The target is an SIS domain protein from Bacilli.

Target sequence: MIFLQRTTEPFYQSKIKEAVDLLKDKELILFIGEGSSNVMALYGALYFSSIFNMALHIEDPTNHPVDFLSSSLSDKVCIVALSVNGETPEIIHYISHLNFSKSSVLSITNSSKSTVAQLSDVNIPYYITREVKNTADITSQLPALYTIEYLAKAVGNQLKKD

Starting antibody Fv, numbered sequentially along each chain: VH: EVQLEESGPELVRPGTSVKISCKASGYDFTDFFIGWVKQRPGHGFEWIGDIDIFYGITTNNEKFRGKAILTADTSSSTAYMQLSSLTSEDSAVYFCARYSVVTPDMEYWGQGTSVTVSS VL: DIVLTQAAFSNPVTLGASASISCRSSKSLKRGQRKEGLYWYLQKPGQSPQLLIYQVSNRASGAPDRFSGSGSGTDFTLRISRVEAEDVGVYYCAQALRRPFTFGGGTKLEIK

Predicted structure:
């Protein structure tokens, strides 16, 4: 649909390149999300684990496992935050603790203007029409899924060349 | 409208503890962090730590680990800092400040609590 | 820890003149696409600090428009274009690149 056309645009591809440059030197990739984005985070961790030595899912971001921030590994950690609207309180609070550490934050959101995006070292926005039904946000997760897979392949290709 | 009111001055003896309160009003207490800052003549400002009120999660400056314990009571919209094992180096003015989860732009400050540790 | 360095005193200024206060960071405050976390505070005698400038160049609400901030990386400047008597106090820069958050030593503004 309209999203697939946008993946060919220079802006989307430039954000992918920025994310690859951020991720290529990392040793630990931690995926976080809430609700349906939690499922996307699990998928991302599993998909990336074929490419990175360590790609893990933080199942409950409200249980803030931040002990790595005091370790020598902290500058080799990147959090990949998934939030469609980019205003998920649990995600914002989690990355706010990381945001002022040596660890990096990459976000995949609908809009670059969201709080999660603004807290991130790199943000990949995918810009689709938001859908809400009976107070539930049912905006499609397909752009996040595509971005996860595309990014993983792009980083994997970069690591092979290096 | 946004106000942070700290507890009054404290004169205490070495080796004891003191608990400073910071009562918030004029906003939703759980939407922001409360940070704590120490000011002494000749030492400027030192950031002690902050507390995420929504989750009750604290982050302390390493210099104050074991010295300062940060807590909050959402039912009274009050944040607390307990200083333990007091020495003369703990004599200072202590400020609470509110900042957002997005940026630590301390726009609102308490009036400061003077703590004097005397033998 | 990130060290912020300020001169302890500004040159005394005449009312209505311009003043500049410098802040140097021991490390660059640039980080990805994030806005640089450099802040300016004024503390008047006997008062709590007052936020003047956030994220290098944005005036806080309530800060007079004669205050402006500039700089990038390691070097930052607060400028006061028409100094008034009420501007007397100590000016602190502060960083929020990473915890622990740190403050400059403060620069005292004096009026001749």
């Amino acid at each position: 649909m309209i999203f697939l056309q946008r993946t060919t645009e220079p802006f989307y591809q430039s954000k992918i390149k920025e994310a690859v440059d951020l991720l290529k030197d990392k040793e630990l990739i931690l995926f976080i999300g809430e609700g349906s984005s939690n499922v996307m985070a699990l998928y991302g961790a599993l998909y990336f684990s074929s490419i990175f030595n360590m790609a893990l899912h933080i199942e409950d971001p409200t249980n803030h496992p931040v002990d790595f921030l005091s370790s020598s590994l902290s500058d080799k950690v990147c959090i990949v935050a998934l939030s469609v609207n980019g205003e998920t309180p649990e995600i914002i609070h989690y990355i706010s603790h990381l945001n002022f550490s040596k660890s990096s934050v990459l976000s995949i959101t609908n809009s670059s203007k969201s709080t999660v995006a603004q807290l991130s070292d790199v943000n990949i926005p995918y810009y689709i029409t938001r859908e809400v039904k009976n107070t539930a946000d049912i905006t499609s997760q397909l752009p996040a899924l595509y971005t996860i897979e595309y990014l993983a392949k792009a980083v994997g290709n970069q690591l092979k060349k290096d | 409208e946004v106000q942070l009111e700290e507890s009054g001055p404290e004169l205490v003896r070495p080796g004891t503890s003191v608990k400073i309160s910071c009562k918030a009003s004029g906003y939703d207490f759980t939407d922001f962090f409360i940070g704590w800052v120490k000011q002494r003549p000749g030492h400027g400002f030192e950031w002690i730590g902050d507390i995420d009120i929504f989750y009750g999660i604290t982050t302390n400056n390493e210099k104050f680990r074991g010295k300062a314990i940060l807590t909050a009571d959402t039912s009274s919209s009050t944040a607390y800092m307990q200083l333990s094992s007091l020495t003369s180096e703990d004599s200072a003015v202590y400020f609470c400040a509110r900042y957002s989860v997005v940026t630590p732009d301390m726009e609102y400050w308490g009036q400061g609590t003077s703590v004097t540790v005397s033998s | 820890d990130i060290v912020l360095t300020q001169a302890a005193f500004s040159n005394p200024v005449t009312l209505g003149a311009s003043a500049s206060i410098s802040c140097r960071s021991s490390k660059s405050l640039k980080r990805g696409q994030r806005k640089e976390g450099l802040y300016w505070y004024l503390q008047k005698p006997g008062q709590s600090p007052q936020l003047l400038i956030y994220q290098v160049s944005n005036r806080a609400s309530g800060a007079p428009d004669r205050f402006s901030g500039s700089g990038s990386g390691t070097d930052f400047t607060l400028r006061i274009s028409r100094v008034e008597a009420e501007d007397v106090g100590v000016y602190y820069c502060a960083q929020a690149l990473r915890r622990p958050f740190t403050f400059g030593g403060g620069t005292k503004l004096e009026i001749k």

All structures and outcomes here are computed predictions, not measurements.

Q: What's the verdict on L to I at light-chain position 97?

A: Unfavourable, with weaker predicted binding than the starting sequence, which remains the working design. Either residue at this CDR-L3 site only grazes target N99 and F100. Light-chain R98 is no longer near the like charge of target K102, which should if anything help, so the contacts don't explain the loss.

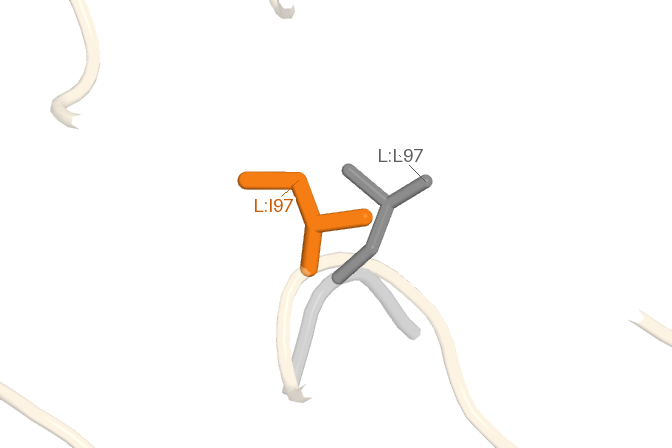
L to I at light-chain position 97, with the old side chain gray and the new one orange; target residues, blue in close-ups, are too distant to appear here. Here and below, any dashes link polar atoms that lie close in one sampled model; the text goes by what most predictions agree on, which may be fewer bonds.

Q: What do L to S at light-chain position 97 and R to K at light-chain position 98 do to affinity?

A: They are predicted to lower it. S97 skims target N99 and F100 much as leucine does. R98 rests against target F100, whereas the shorter K98 hardly reaches it. That lost packing may outweigh a new contact between heavy-chain Y55 and target P61, though removing L97 could also contribute.

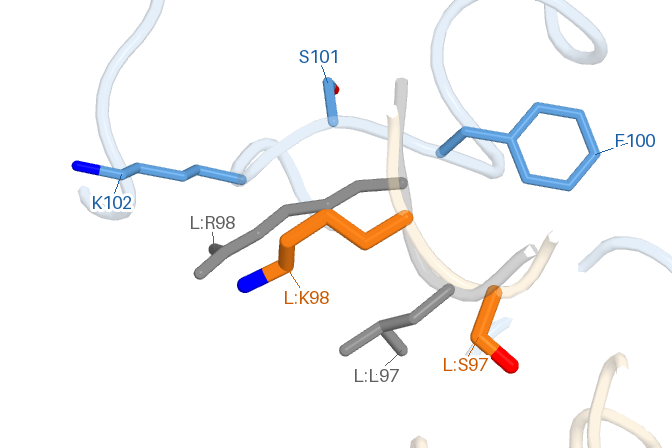
L to S at light-chain position 97 and R to K at 98, with target F100, S101 and K102.

Q: How does a variant with R to N at light-chain position 31 and G to K at light-chain position 32 compare with the working design?

A: It is predicted to underperform by a wide margin. In CDR-L1, R31 hydrogen-bonds to the backbone of target N99, S101 and S103 and forms a salt bridge with target D121, which G32 just brushes. The variant cannot be placed reliably on the target, so its contacts are unknown. Asparagine lacks arginine's reach and charge, and replacing glycine may strain the loop; either could matter.

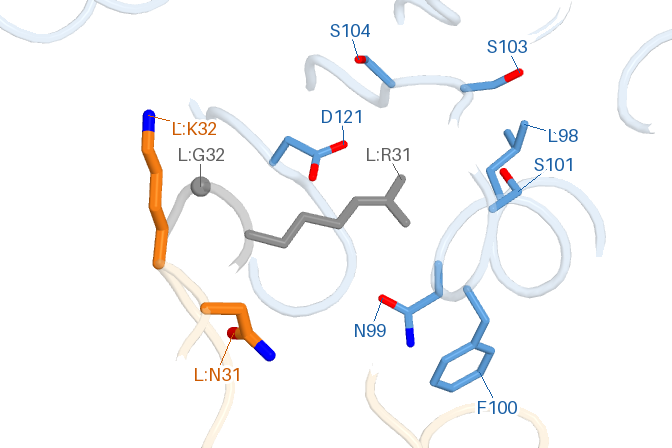
R to N at light-chain position 31 and G to K at 32, with target N99, S101, S103 and D121.

Q: If we swap in Y to F at heavy-chain position 55 and I to Y at heavy-chain position 57, does the binder hold on any differently?

A: Not really; predicted binding is about the same, and neither edit is kept. In CDR-H2, F55 retains the packing on target T62 and H93 and adds P61 and Y94, while Y57 lies against target H97 as isoleucine does. H97 gains hydrogen bonds from heavy-chain T59 and light-chain R99 but loses its bond from heavy-chain D52, and light-chain Q33 lets go of target N123. The gains and losses appear to cancel.

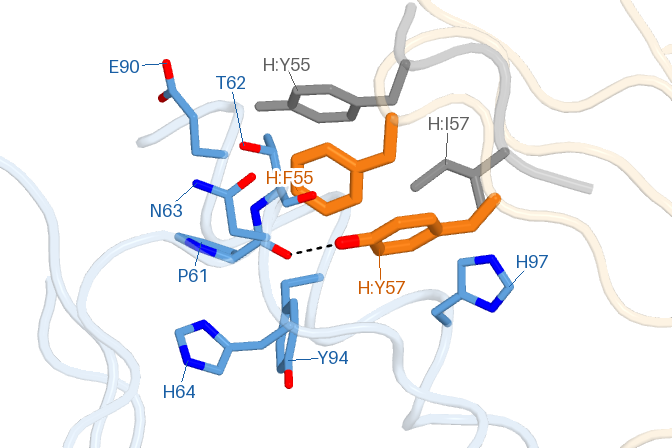
Y to F at heavy-chain position 55 and I to Y at 57, with target P61, T62, Y94 and H97.

Q: Could R to N at light-chain position 31, with R to Y at light-chain position 34, boost binding?

A: No, predicted binding falls sharply. R34 hydrogen-bonds to target N99 and lies along L119, S120 and D121, so this variant removes both CDR-L1 arginines around that acidic side chain. No dependable binding position emerges. Losing long, positive hydrogen-bond donors is a plausible cause, but the edits cannot be judged separately.

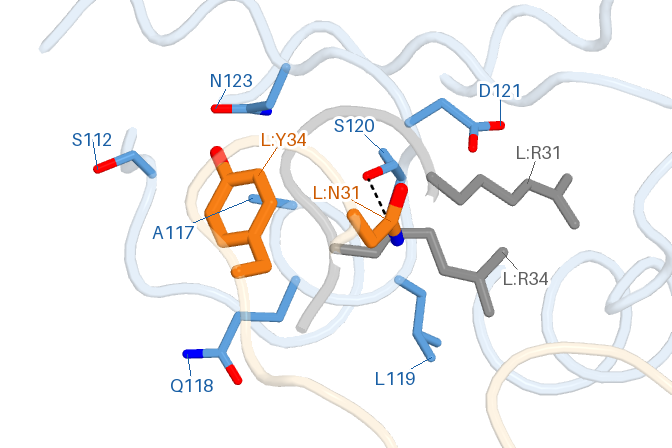
R to N at light-chain position 31 and R to Y at 34, with target L119, S120 and D121.

Q: Does a variant with F to N at heavy-chain position 54 and I to Q at heavy-chain position 57 bind more tightly than the working design?

A: No, it is modelled to bind about as tightly, and it is set aside. N54 gives up most of the ring's contact with target H93, and light-chain R99 stops packing against target F100. Q57 replaces packing on target H97 with a hydrogen bond, which may compensate.

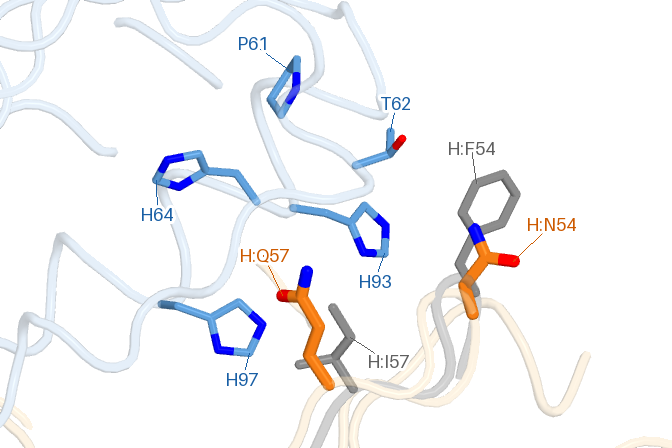
F to N at heavy-chain position 54 and I to Q at 57, with target T62, H93 and H97.

Q: What's the verdict on F to W at light-chain position 101?

A: Neutral. Predicted binding is essentially unchanged, so F101 stays. Either ring in this CDR-L3 position sits against target F100. Light-chain R99 loses its packing there, while light-chain R98 no longer lies near the positive target K102. The larger ring seems to fit without adding anything.

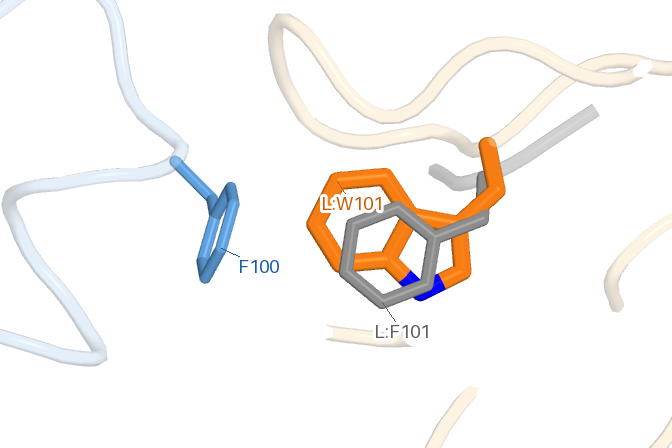
F to W at light-chain position 101, with target F100.

Q: What does A to I at light-chain position 96 do to affinity?

A: It lowers the computed affinity. The CDR-L3 alanine scarcely meets target F100, while isoleucine packs against it, and the like charges of light-chain R98 and target K102 separate. Both changes look helpful, so the contacts don't account for the result. Perhaps a branched side chain fits poorly within the loop.

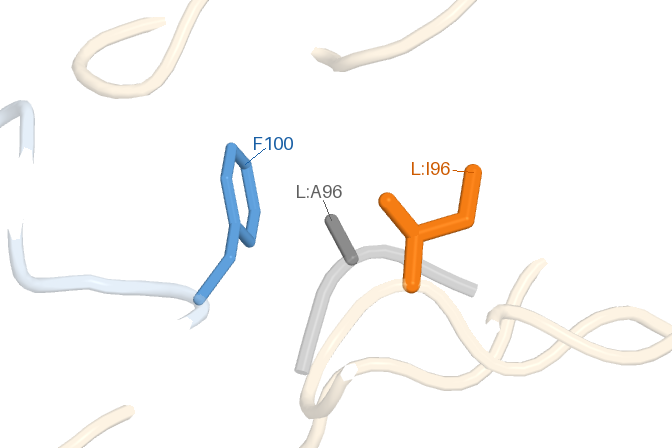
A to I at light-chain position 96, with target F100.

Q: How does a variant with I to Y at heavy-chain position 57 and R to S at light-chain position 31 compare with the working design?

A: It is expected to roughly match it, and it is not adopted. Y57 keeps contact with target H97, leans on T62 and hydrogen-bonds to the backbone of P61 and T62. S31 hydrogen-bonds to target D121 but lacks arginine's salt bridge and backbone bonds. Among other shifts, light-chain R98 picks up the backbone of target S101, and heavy-chain F54 comes off target H93. Gains around the tyrosine may offset the missing arginine.

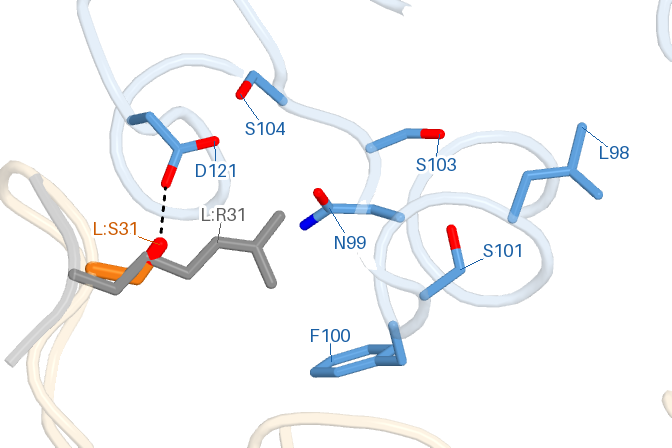
R to S at light-chain position 31, with target N99, S101, S103 and D121.

Q: If we swap in Q to G at light-chain position 33 and R to K at light-chain position 34, does the binder's hold change?

A: Yes, it is predicted to lose much of its hold. Q33 hydrogen-bonds to target K15 and the backbone of A117, D121 and N123, and rests on V122; glycine makes no lasting contact. K34 still bonds to target N99 and adds a salt bridge with D121 and a bond to the L119 backbone, but packs less widely than arginine. The vanished glutamine network looks the likelier cause, although neither edit is tested alone.

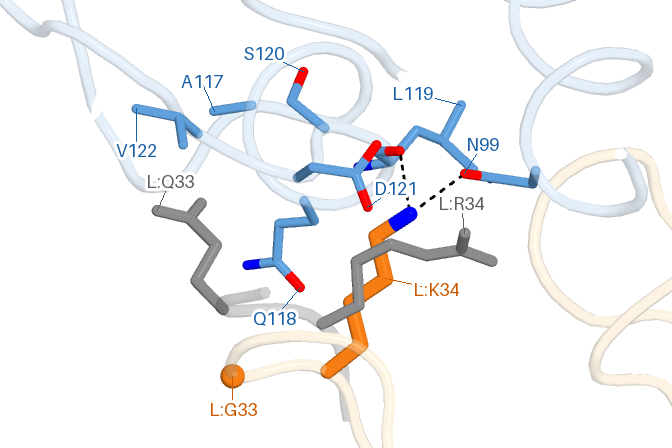
Q to G at light-chain position 33 and R to K at 34, with target N99, A117, D121 and V122.

Q: Could Y to H at heavy-chain position 55, with F to Y at light-chain position 101, boost binding?

A: No, binding is expected to drop greatly. Y55 normally sits against target T62 and H93, and F101 against target F100. The variant's placement is too uncertain to show what replaces those contacts. Both edits put a more polar ring at a packing site, which might be costly at either one.

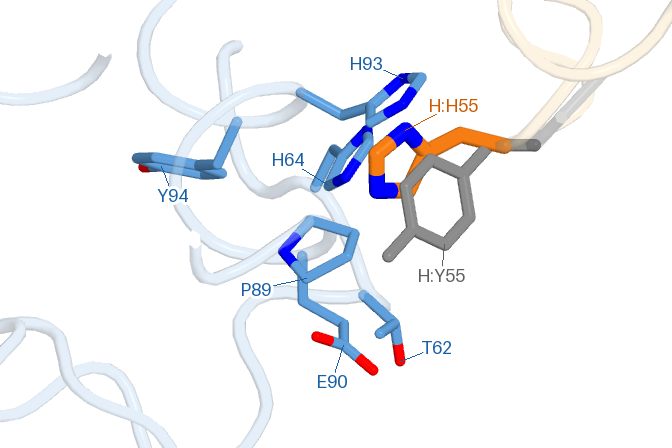
Y to H at heavy-chain position 55, laid onto the working design's pose, with target T62, E90, H93 and Y94.

Q: Does a variant with F to Q at heavy-chain position 54 and P to H at heavy-chain position 104 bind more tightly than the working design?

A: Yes, more tightly in the prediction, and both edits enter the working design. In CDR-H3, P104 packs only against target F100, while H104 covers N99 as well. Q54 retains little of phenylalanine's contact with target H93. The broader reach of the histidine ring is the more plausible source of the gain, but this pair does not isolate it.

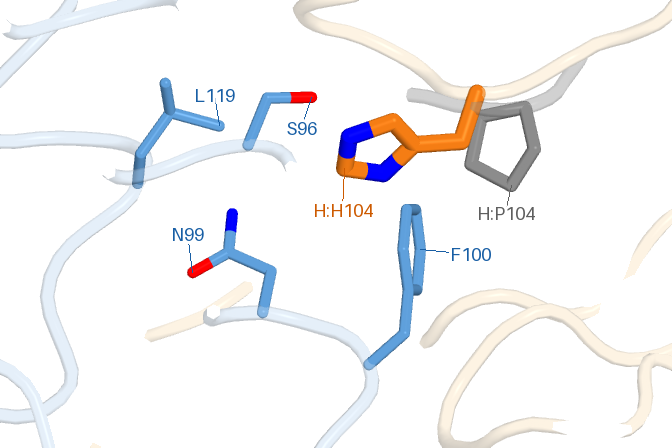
P to H at heavy-chain position 104, with target S96, N99, F100 and L119.

Q: What's the verdict on Q to F at heavy-chain position 54, with I to Y at heavy-chain position 57?

A: Favourable: predicted binding improves, and this becomes the working design. Where Q54 only brushes target H93, the restored F54 lies against P89, E90 and H93. Y57 extends beyond isoleucine's contact with target H97 to P65, V66 and Y94, and hydrogen-bonds to the P61 backbone. Heavy-chain Y55 also gains target P61 and E90, while light-chain Q33 slips off target V122. The CDR-H2 rings seem to work as one broad surface. Earlier Y57 variants, with different partner edits and no H104, come out level, so any benefit from tyrosine may depend on its company.

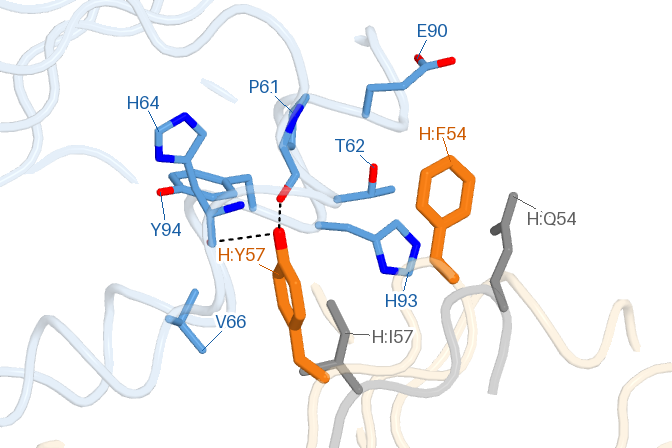
Q to F at heavy-chain position 54 and I to Y at 57, with target P61, V66, E90, H93 and Y94.

Q: What do Y to E at heavy-chain position 57 and A to V at light-chain position 96 do to affinity?

A: They lower the modelled affinity, so both are dropped. E57 meets only target H64, giving up tyrosine's wide packing and backbone bond. V96 closes in on target F100, as isoleucine does in the earlier unfavourable variant. Both the missing ring and the branching at position 96 could contribute.

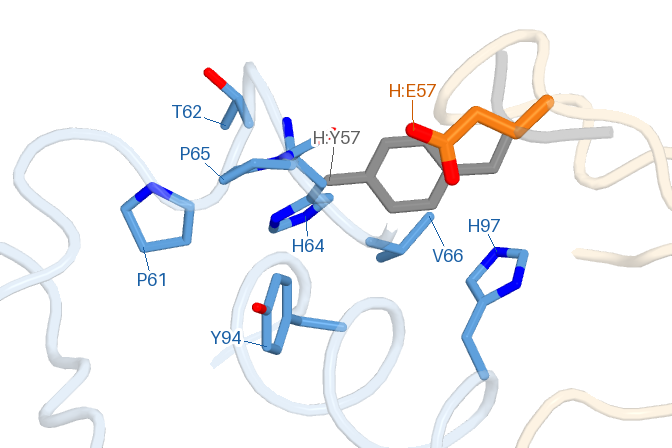
Y to E at heavy-chain position 57, with target P61, H64, V66, Y94 and H97.

Q: How does a variant with D to L at heavy-chain position 52 compare with the working design?

A: It is predicted to outperform it, and the edit is kept. D52, in CDR-H2, touches and hydrogen-bonds to target H93. Leucine gives up that bond but packs against both H93 and H97; heavy-chain F33 gains target F100, while heavy-chain V101 loses target I92. This edit stands alone, so it earns the credit. Among so many rings, a nonpolar side chain is probably cheaper to bury than a charged one.

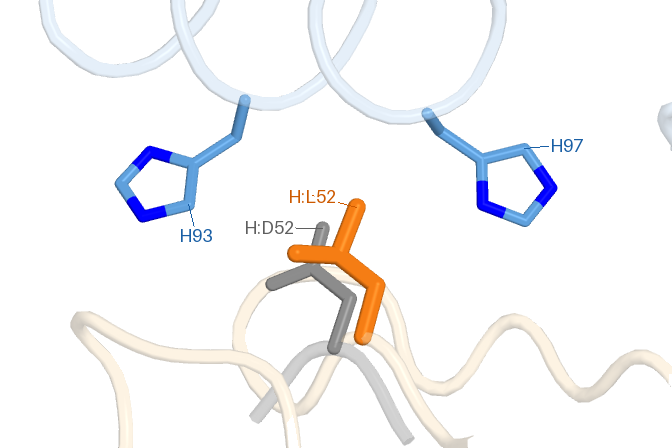
D to L at heavy-chain position 52, with target H93 and H97.

Q: If we swap in V to Y at heavy-chain position 101 and V to I at heavy-chain position 102, does the binder hold on any differently?

A: Yes, its predicted hold is far weaker, and both CDR-H3 valines stay. The V101 backbone hydrogen-bonds to target S96, whereas Y101 loses that bond and leans on I92. Either residue at 102 contacts target T115. Heavy-chain Y55 also loses its packing on target E90, suggesting that the added bulk shifts the fit.

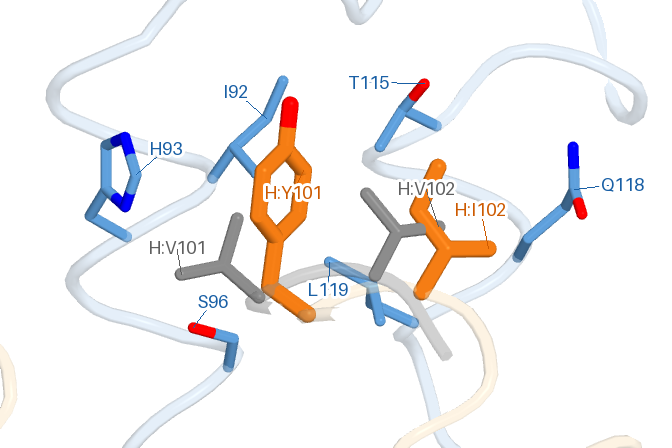
V to Y at heavy-chain position 101 and V to I at 102, with target I92, S96 and T115.

The best design overall carries three heavy-chain edits: D to L at position 52, I to Y at position 57 and P to H at position 104. It is predicted to bind far better than the start, and its interface is modelled with confidence.

Final sequence: VH: EVQLEESGPELVRPGTSVKISCKASGYDFTDFFIGWVKQRPGHGFEWIGDILIFYGYTTNNEKFRGKAILTADTSSSTAYMQLSSLTSEDSAVYFCARYSVVTHDMEYWGQGTSVTVSS VL: DIVLTQAAFSNPVTLGASASISCRSSKSLKRGQRKEGLYWYLQKPGQSPQLLIYQVSNRASGAPDRFSGSGSGTDFTLRISRVEAEDVGVYYCAQALRRPFTFGGGTKLEIK

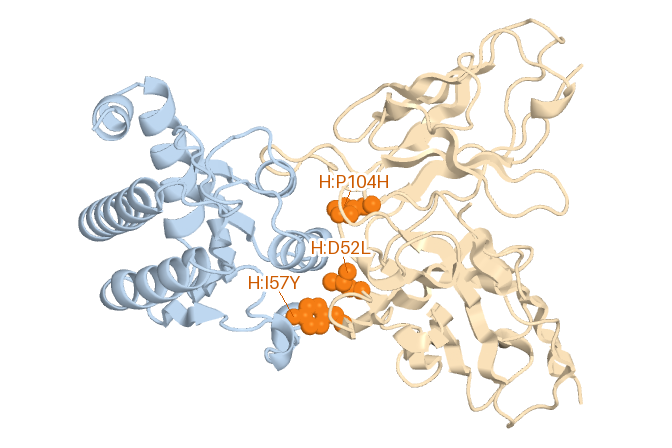
The whole final complex, with the target pale blue, the binder pale orange and the side chains that differ from the start as orange spheres.

On the heavy chain, the predictions favour an aromatic and nonpolar surface over the target helix bearing H93 and H97: L52 beside the histidines, rings at 33, 54 and 55, and Y57 reaching the backbone of target P61. They also favour H104 against target S96, N99 and F100, and compact valines at 101 and 102.

On the light chain, they favour long polar side chains around target N99 and D121, namely R31, Q33 and R34, although S31 is tolerated alongside heavy-chain Y57. Target F100 suits light-chain R99 and either F or W at light-chain position 101. The predictions argue against stripping the CDR-L1 hydrogen bonds, putting branched residues at light-chain 96, replacing light-chain L97, or making the rings at heavy-chain 55 and light-chain 101 more polar together.